# Reading an antibody interface with TusA

The starting design is an antibody Fv modelled against the sulfurtransferase TusA from Hyphomicrobiales. All structures and outcomes here are computed rather than measured, so read each effect on binding as a prediction.

Target sequence: MIFGVSSTSLDLRGLNCPLPVLRTRKMLRRLAHGCRLIVECTDPLAVIDIPHLLRETGDTLEHQEASNGLFIFHIKRGKG

Starting design: VH: QVQLVQSGAEVKKPGSSVKVSCKASGYTFNKYYLHWVRQAPGQGLEWMGVIVPIFGITDYNQRFKGRVTITADESTSTAYMELSSLRSEDTAVYYCARSEGLLSGFEYWGQGTLVTVSS VL: DIVMTQTPLSLSVTPGQPASISCRSSRSLLLDDEEDRLHWYLQKPGQSPQLLIYKASNLYIGVPDRFSGSGSGTDFTLKISRVEAEDVGVYYCSQTLTTSVTFGQGTKLEIK

Here is the predicted structure of the unmutated complex.
């Protein structure tokens, strides 16, 4: 058991549609329920596709940020 | 309620252009993909292109190469499809349709707009 | 372009009997996330298409459960367990593997 908040980071900068969504879904399947995933993207279509993915999977988008072409998604793996 | 309401039927001469509108309501226009699909009389469905309104990003079926232009006006939640250099083969019903993601099915469709190109 | 081939192109069914429509793609529609980018639509006479099934086997909301989808990769099937009069129309499969969307030719379902 590691102390602190457990969170995994996924760097998808430079990848274009559909890769950010596909990689995010693949990573979410490997994470235990309740774990957090932080996804970094530069493809503006991720702003639409990641939230859509999470609606389909039942995972929670806790926060998203956008600044200077960088899009960051803070995701919590749900139990469903 | 999600609705896509299209402009009315048009009759056009060969060589002219047509611009069909698709007014969206009941959802956040910028957060979804909007596609155009046509159907010639008695025939199947043919995808024409897509727009991402928030960024103005478009992609087109290469079959229409240079003849189709898709635009959106965020302030009126309206998308437009313009087809130029019309031919009799362009006689069809033109639909707009919404998808939630780029690789998703099209869950809402407009009522269709008949464009007749008379030779 | 990804070619979508439907069989049969026309189907005449007695009410209450099952129906089955096949869709074959020229390429696998299965992506890295193990989801098939294959969808089914019904276009009733005089109407716009309506989504029935998305990603091969997921029933869209409000669609009766007598409809089901199966298959993966290149071969897909739409089934209607008991055909009803309101099921008349043309059925289309569609792929969204890439931005360049294509449809099958359509299968016309009629009641005999």

Numbering runs sequentially along each chain. Antibody residues are marked VH or VL, and all others belong to TusA.

VH Y33 lies against L45, I48 and D49 and hydrogen-bonds to D49, while VH V52 meets L45 and VH F55 meets P44. In CDR-H3, VH L102 and VH L103 cover C17 and P18, and VH E100 and VH S104 hydrogen-bond to H52. CDR-L1 faces L22, R25 and R29, and VL K55 forms a salt bridge with E56. This design is the current lead, and each candidate is built on whichever design holds that place.

1. VH L102->Y / VL E34->Y is predicted to leave binding about the same. VH Y102 keeps the C17 contact and the backbone hydrogen bond to D49 while reaching P18, and VL Y34 settles against R25 and R29. However, VH L103 leaves P18, and VL D33 leaves L22 and R25. Gains and losses may cancel, and neither change is kept.

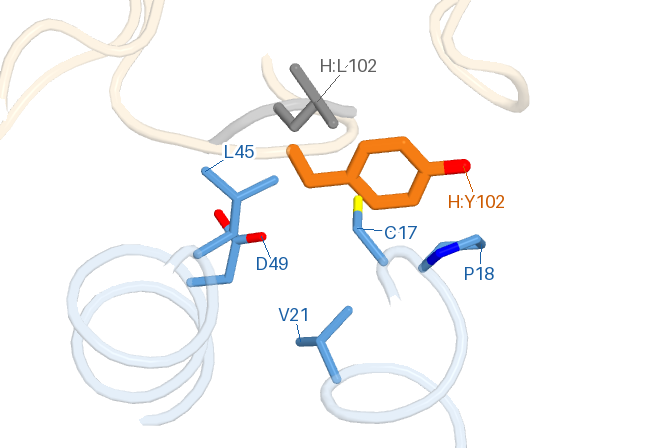
VH L102->Y beside target C17, P18 and D49, with the old side chain gray, the new one orange and target residues blue. Only one of the repeated predictions is pictured each time, with dashes for its possible hydrogen bonds; the description keeps to bonds found in a majority of the models.

2. VH V52->D / VH I57->L is predicted to impair binding severely and is dropped. The valine rests on L45, whereas the isoleucine only grazes P44 and L45. The candidate cannot be placed reliably, so its contacts are unknown. Burying a charge against leucine is a plausible cost, although the two changes are not separated.

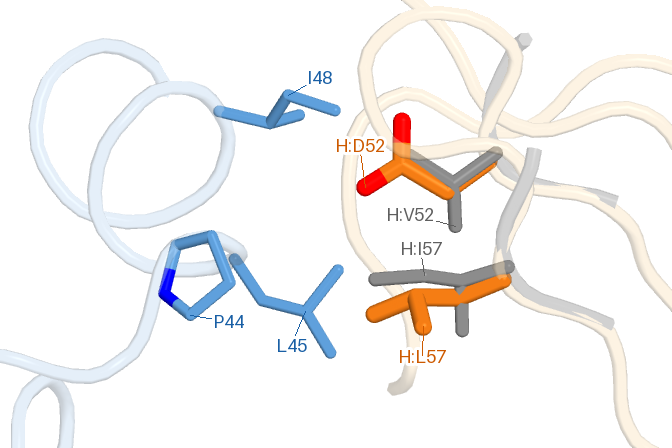
VH V52->D / VH I57->L laid onto the earlier pose, near target P44, L45 and I48.

3. With VH Y33->E / VH F55->W, predicted binding is greatly impaired, and the current lead stays. No dependable pose emerges. Glutamate removes the ring that covers L45 and I48 and may repel D49, the tyrosine's hydrogen-bond partner. The bulkier tryptophan could also fit poorly at P44.

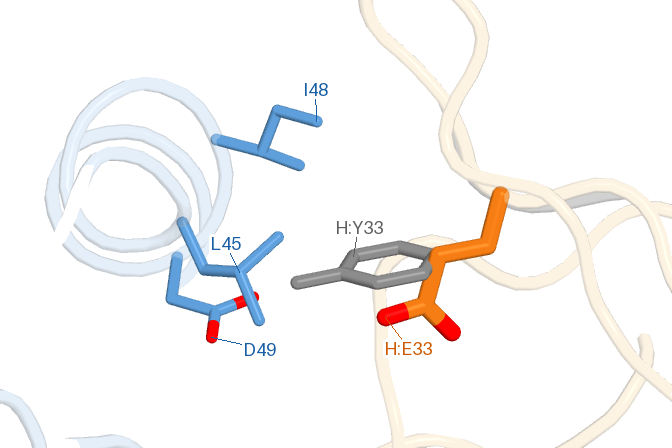
VH Y33->E laid onto the earlier pose, near target L45, I48 and D49.

4. VL E35->D is predicted to impair binding and is set aside. The glutamate forms salt bridges with R25 and R29. Aspartate keeps the charge but is one carbon shorter, so it may lack the reach, though the candidate's placement is too uncertain to confirm this.

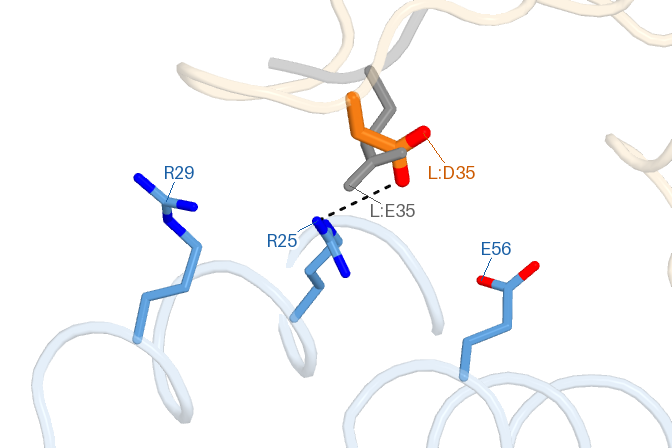
VL E35->D with target R25, R29 and E56.

5. For VH Y33->M / VL K55->R, the prediction is impaired binding, so neither is retained. Methionine is hydrophobic but cannot reproduce the tyrosine's hydrogen bond to D49. The lysine pairs with E56 close to the positive R25, a setting that may suit a larger arginine less well. Without a trustworthy pose, both explanations are tentative.

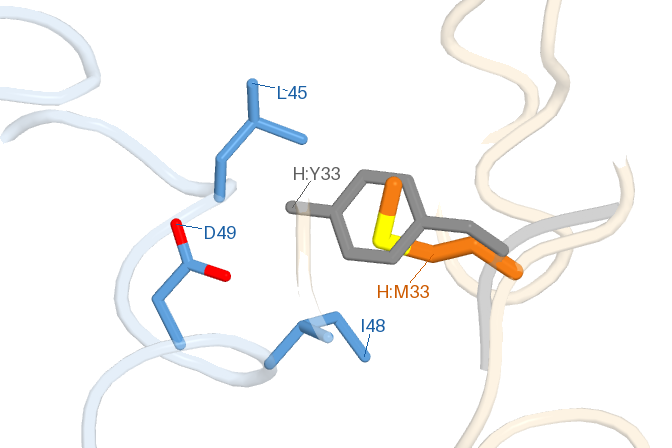
VH Y33->M with target L45, I48 and D49.

6. VH Y33->H alone is predicted to impair binding sharply and is discarded. The new contacts are unresolved, but this single change shows that the position matters. Histidine's smaller, more polar ring probably cannot both cover L45 and I48 and reach D49.

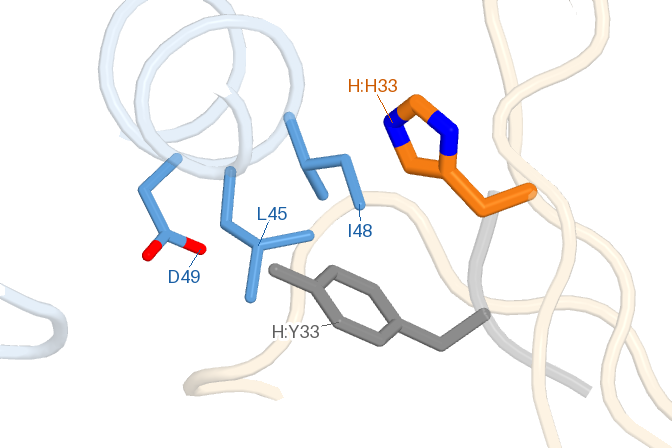
VH Y33->H with target L45, I48 and D49.

7. VL L31->F / VL D33->E is predicted to impair binding, leaving the current lead in place. Both original residues touch L22, and the aspartate also meets R25 and makes a backbone hydrogen bond to R29. Enlarging both may crowd this helix, but there is no reliable structure to check.

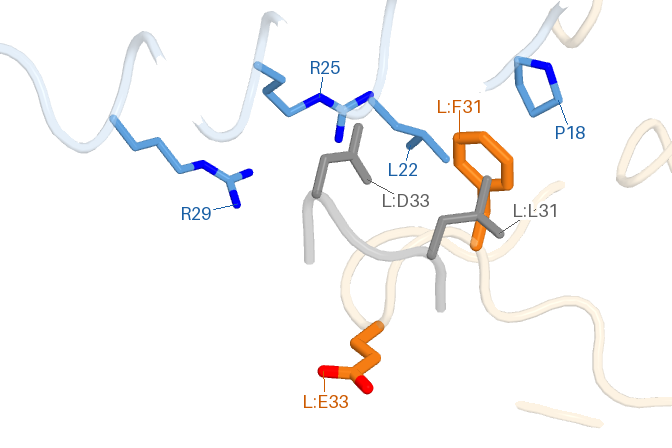
VL L31->F / VL D33->E with target P18, L22, R25 and R29.

8. VH G101->M is predicted to improve binding and becomes the current lead. Glycine, having no side chain, only brushes D49 and H52, whereas methionine lies against both and against L53. VH Y32 also gains contact with H52. Filling this space apparently outweighs the loss of hydrogen bonds to H52 from VH E100 and VH S104.

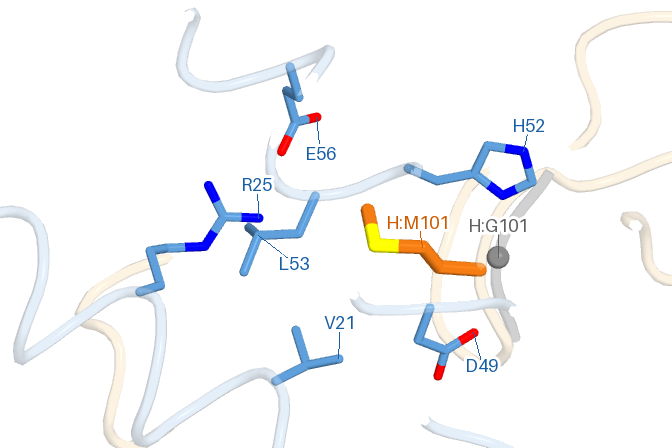
VH G101->M among target V21, D49, H52 and L53.

9. VH E100->T / VL E35->P improves predicted binding, and both changes carry forward. Threonine still touches H52 but gives up a backbone hydrogen bond to it and a salt bridge with R55. Proline loses the bridges to R25 and R29 and finds no lasting contact. The pose shifts: VH Y33 gains L45, VH V52 and VH I54 gain I48, and VH M101 leaves H52 and L53. The benefit may come from this reseating, which cannot be assigned to either change alone.

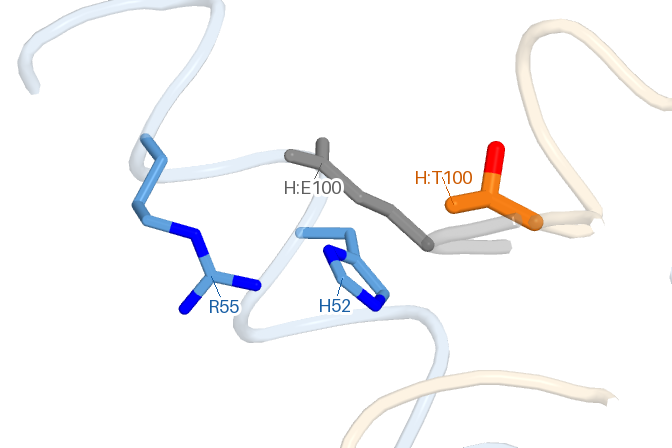
VH E100->T with target H52 and R55.

10. VH F55->L / VH I57->F is predicted to improve binding and takes over as the current lead. VH F55 touches P44 and V47, while its leucine replacement meets L45, V47 and I48. VH F57 keeps the isoleucine's contact with L45 but leaves P44, and VH K31 gains I48. Together the changes seem to fit the hydrophobic face of this helix more closely.

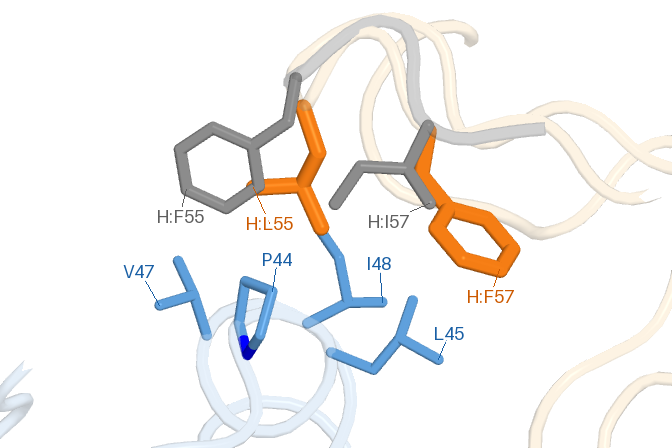
VH F55->L / VH I57->F with target P44, L45, V47 and I48.

11. VH L102->A is predicted to impair binding heavily and is rejected. In the current lead, this leucine sits against V21 and L53. Alanine reaches neither, making only a backbone hydrogen bond to D49, and VH M101 slips off C17 and P18. The leucine probably both buries hydrophobic surface and positions the loop.

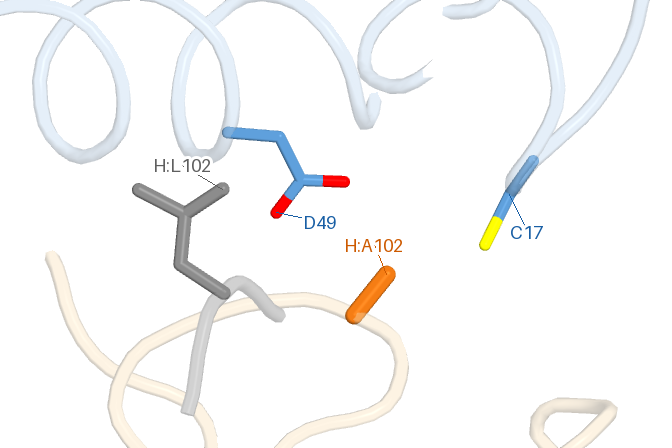
VH L102->A near target C17 and D49, with the old binder laid onto the new pose.

12. VH Y33->N / VL E34->Y brings a large predicted impairment, and the current lead holds. Asparagine is probably too short and polar to replace tyrosine at L45 and D49. VL E34 now lies on L22 and pairs with R25, a salt bridge that tyrosine cannot make. The new pose is uncertain, and either loss could contribute.

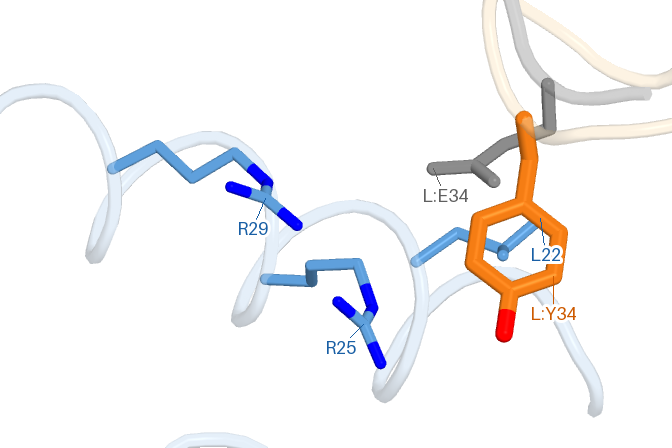
VL E34->Y with target L22, R25 and R29.

13. VH L102->K / VL R37->M is predicted to impair binding and is not adopted. Lysine touches C17 in place of V21 and L53, perhaps because its charge is unwelcome on that nonpolar patch. Methionine loses the arginine's contact with P18 and only skims L22, so both changes give up packing.

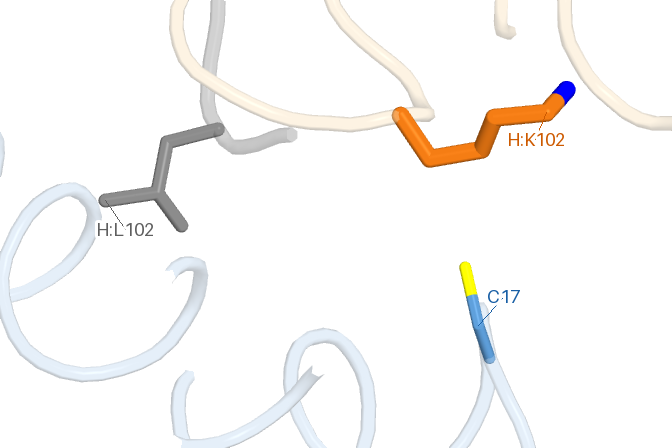
VH L102->K near target C17, with the old binder laid onto the new pose.

14. With VH Y33->F / VL L31->R, binding is predicted to be strongly impaired, and both are dropped. Phenylalanine keeps the ring but lacks the hydroxyl that bonds to D49. Arginine brings a charge to where leucine covers P18 and L22, near a basic surface. With paired changes and no credible pose, the hydroxyl's own contribution remains unknown.

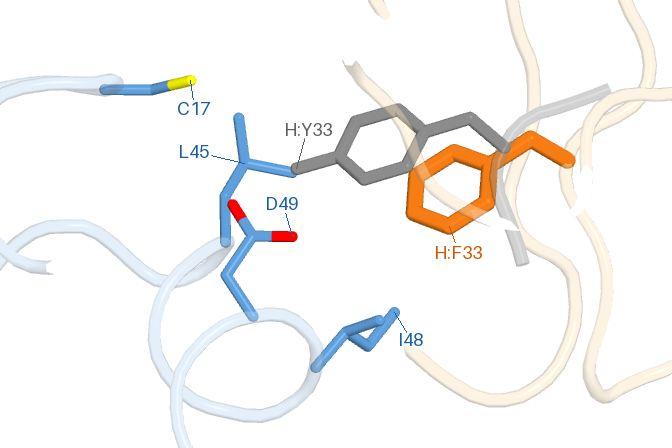
VH Y33->F with target C17, L45, I48 and D49.

15. VH L55->F / VL D33->E is predicted to impair binding, so the current lead stands. The restored phenylalanine keeps V47 and I48 but trades L45 for P44. VL E33 gains a salt bridge with K26, and VL E34 gains one with R29. The contacts do not clearly explain the decline, though packing on L45 may be worth more than added ion pairs.

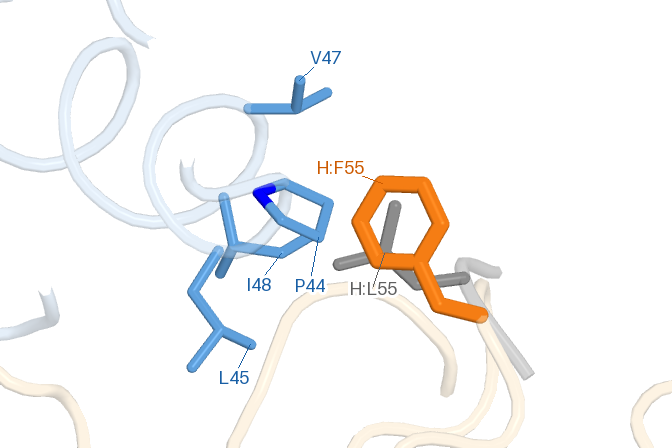
VH L55->F with target P44, L45, V47 and I48.

16. VH T100->E / VL T98->S is predicted to improve binding, and this candidate becomes the current lead. VH T100 by now scarcely reaches H52, whereas glutamate lies against it and forms a hydrogen bond, despite the like charge of E56 nearby. Serine turns a glancing contact into a hydrogen bond with the C17 backbone. Either bond may help. The glutamate was removed in candidate 9, which suggests that a position is worth revisiting after the pose moves.

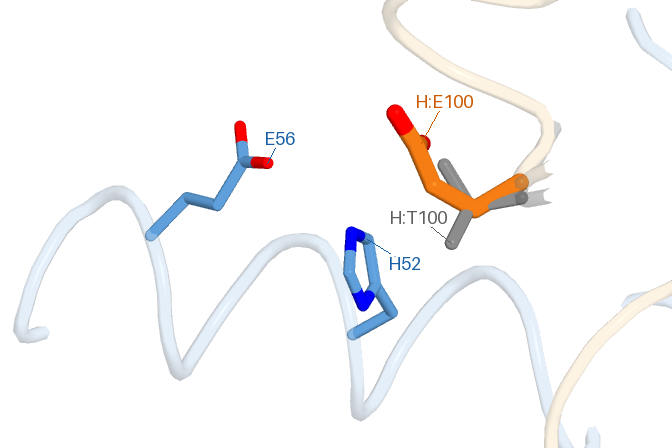
VH T100->E with target H52 and E56.

17. VH L102->A / VL V101->A impairs predicted binding and is not kept. VH A102 exchanges packing on V21, H52 and L53 for a backbone hydrogen bond to D49, and VH E100 loses H52. VL position 101 has no persistent target contact before or after. Together with candidate 11, this points to the missing leucine as the likely cause.

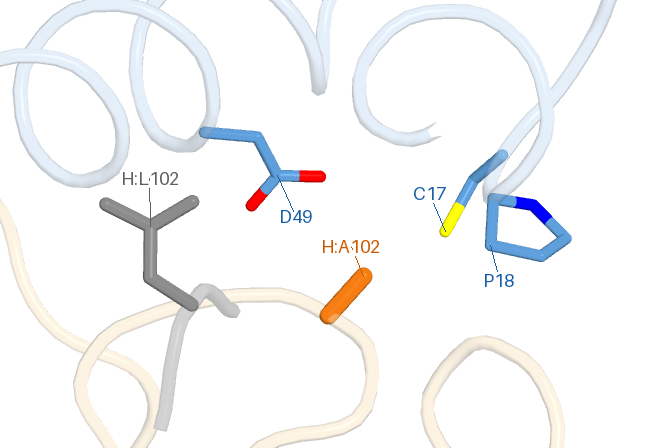
VH L102->A near target C17, P18 and D49, with the old binder laid onto the new pose.

The best design overall is candidate 16, which has a confidently modelled interface and is predicted to bind far better than the start. Its net changes are VH F55->L / VH I57->F / VH G101->M / VL E35->P / VL T98->S.

Final design: VH: QVQLVQSGAEVKKPGSSVKVSCKASGYTFNKYYLHWVRQAPGQGLEWMGVIVPILGFTDYNQRFKGRVTITADESTSTAYMELSSLRSEDTAVYYCARSEMLLSGFEYWGQGTLVTVSS VL: DIVMTQTPLSLSVTPGQPASISCRSSRSLLLDDEPDRLHWYLQKPGQSPQLLIYKASNLYIGVPDRFSGSGSGTDFTLKISRVEAEDVGVYYCSQTLSTSVTFGQGTKLEIK

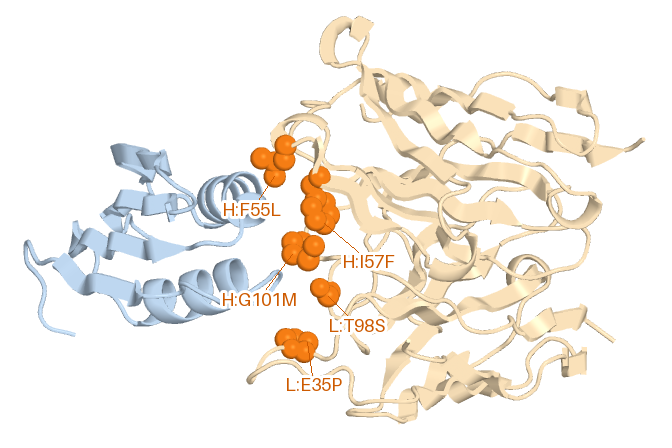
The final complex, with the target pale blue, the binder pale orange and side chains that differ from the start as orange spheres.

Against TusA, the predictions favor a hydrophobic center with well-placed polar contacts. They favor tyrosine at VH 33, covering L45 and I48 while bonding to D49, and the pairing of VH L55 with VH F57 on the same helix. CDR-H3 does best with substantial nonpolar side chains: VH M101 against C17, P18 and V21, and VH L102 against V21, H52 and L53.

Around that center, the favored design has hydrogen bonds from VH E100 to H52 and from VL S98 to the C17 backbone. The acidic VL D32, VL D33 and VL E34 pair with R23, K26 and R25 respectively, though none of these polar contacts is tested alone. The predictions argue against replacing VH Y33 or shrinking VH L102 and, more tentatively, against putting charges at the hydrophobic contacts made by VH V52, VH L102 and VL L31.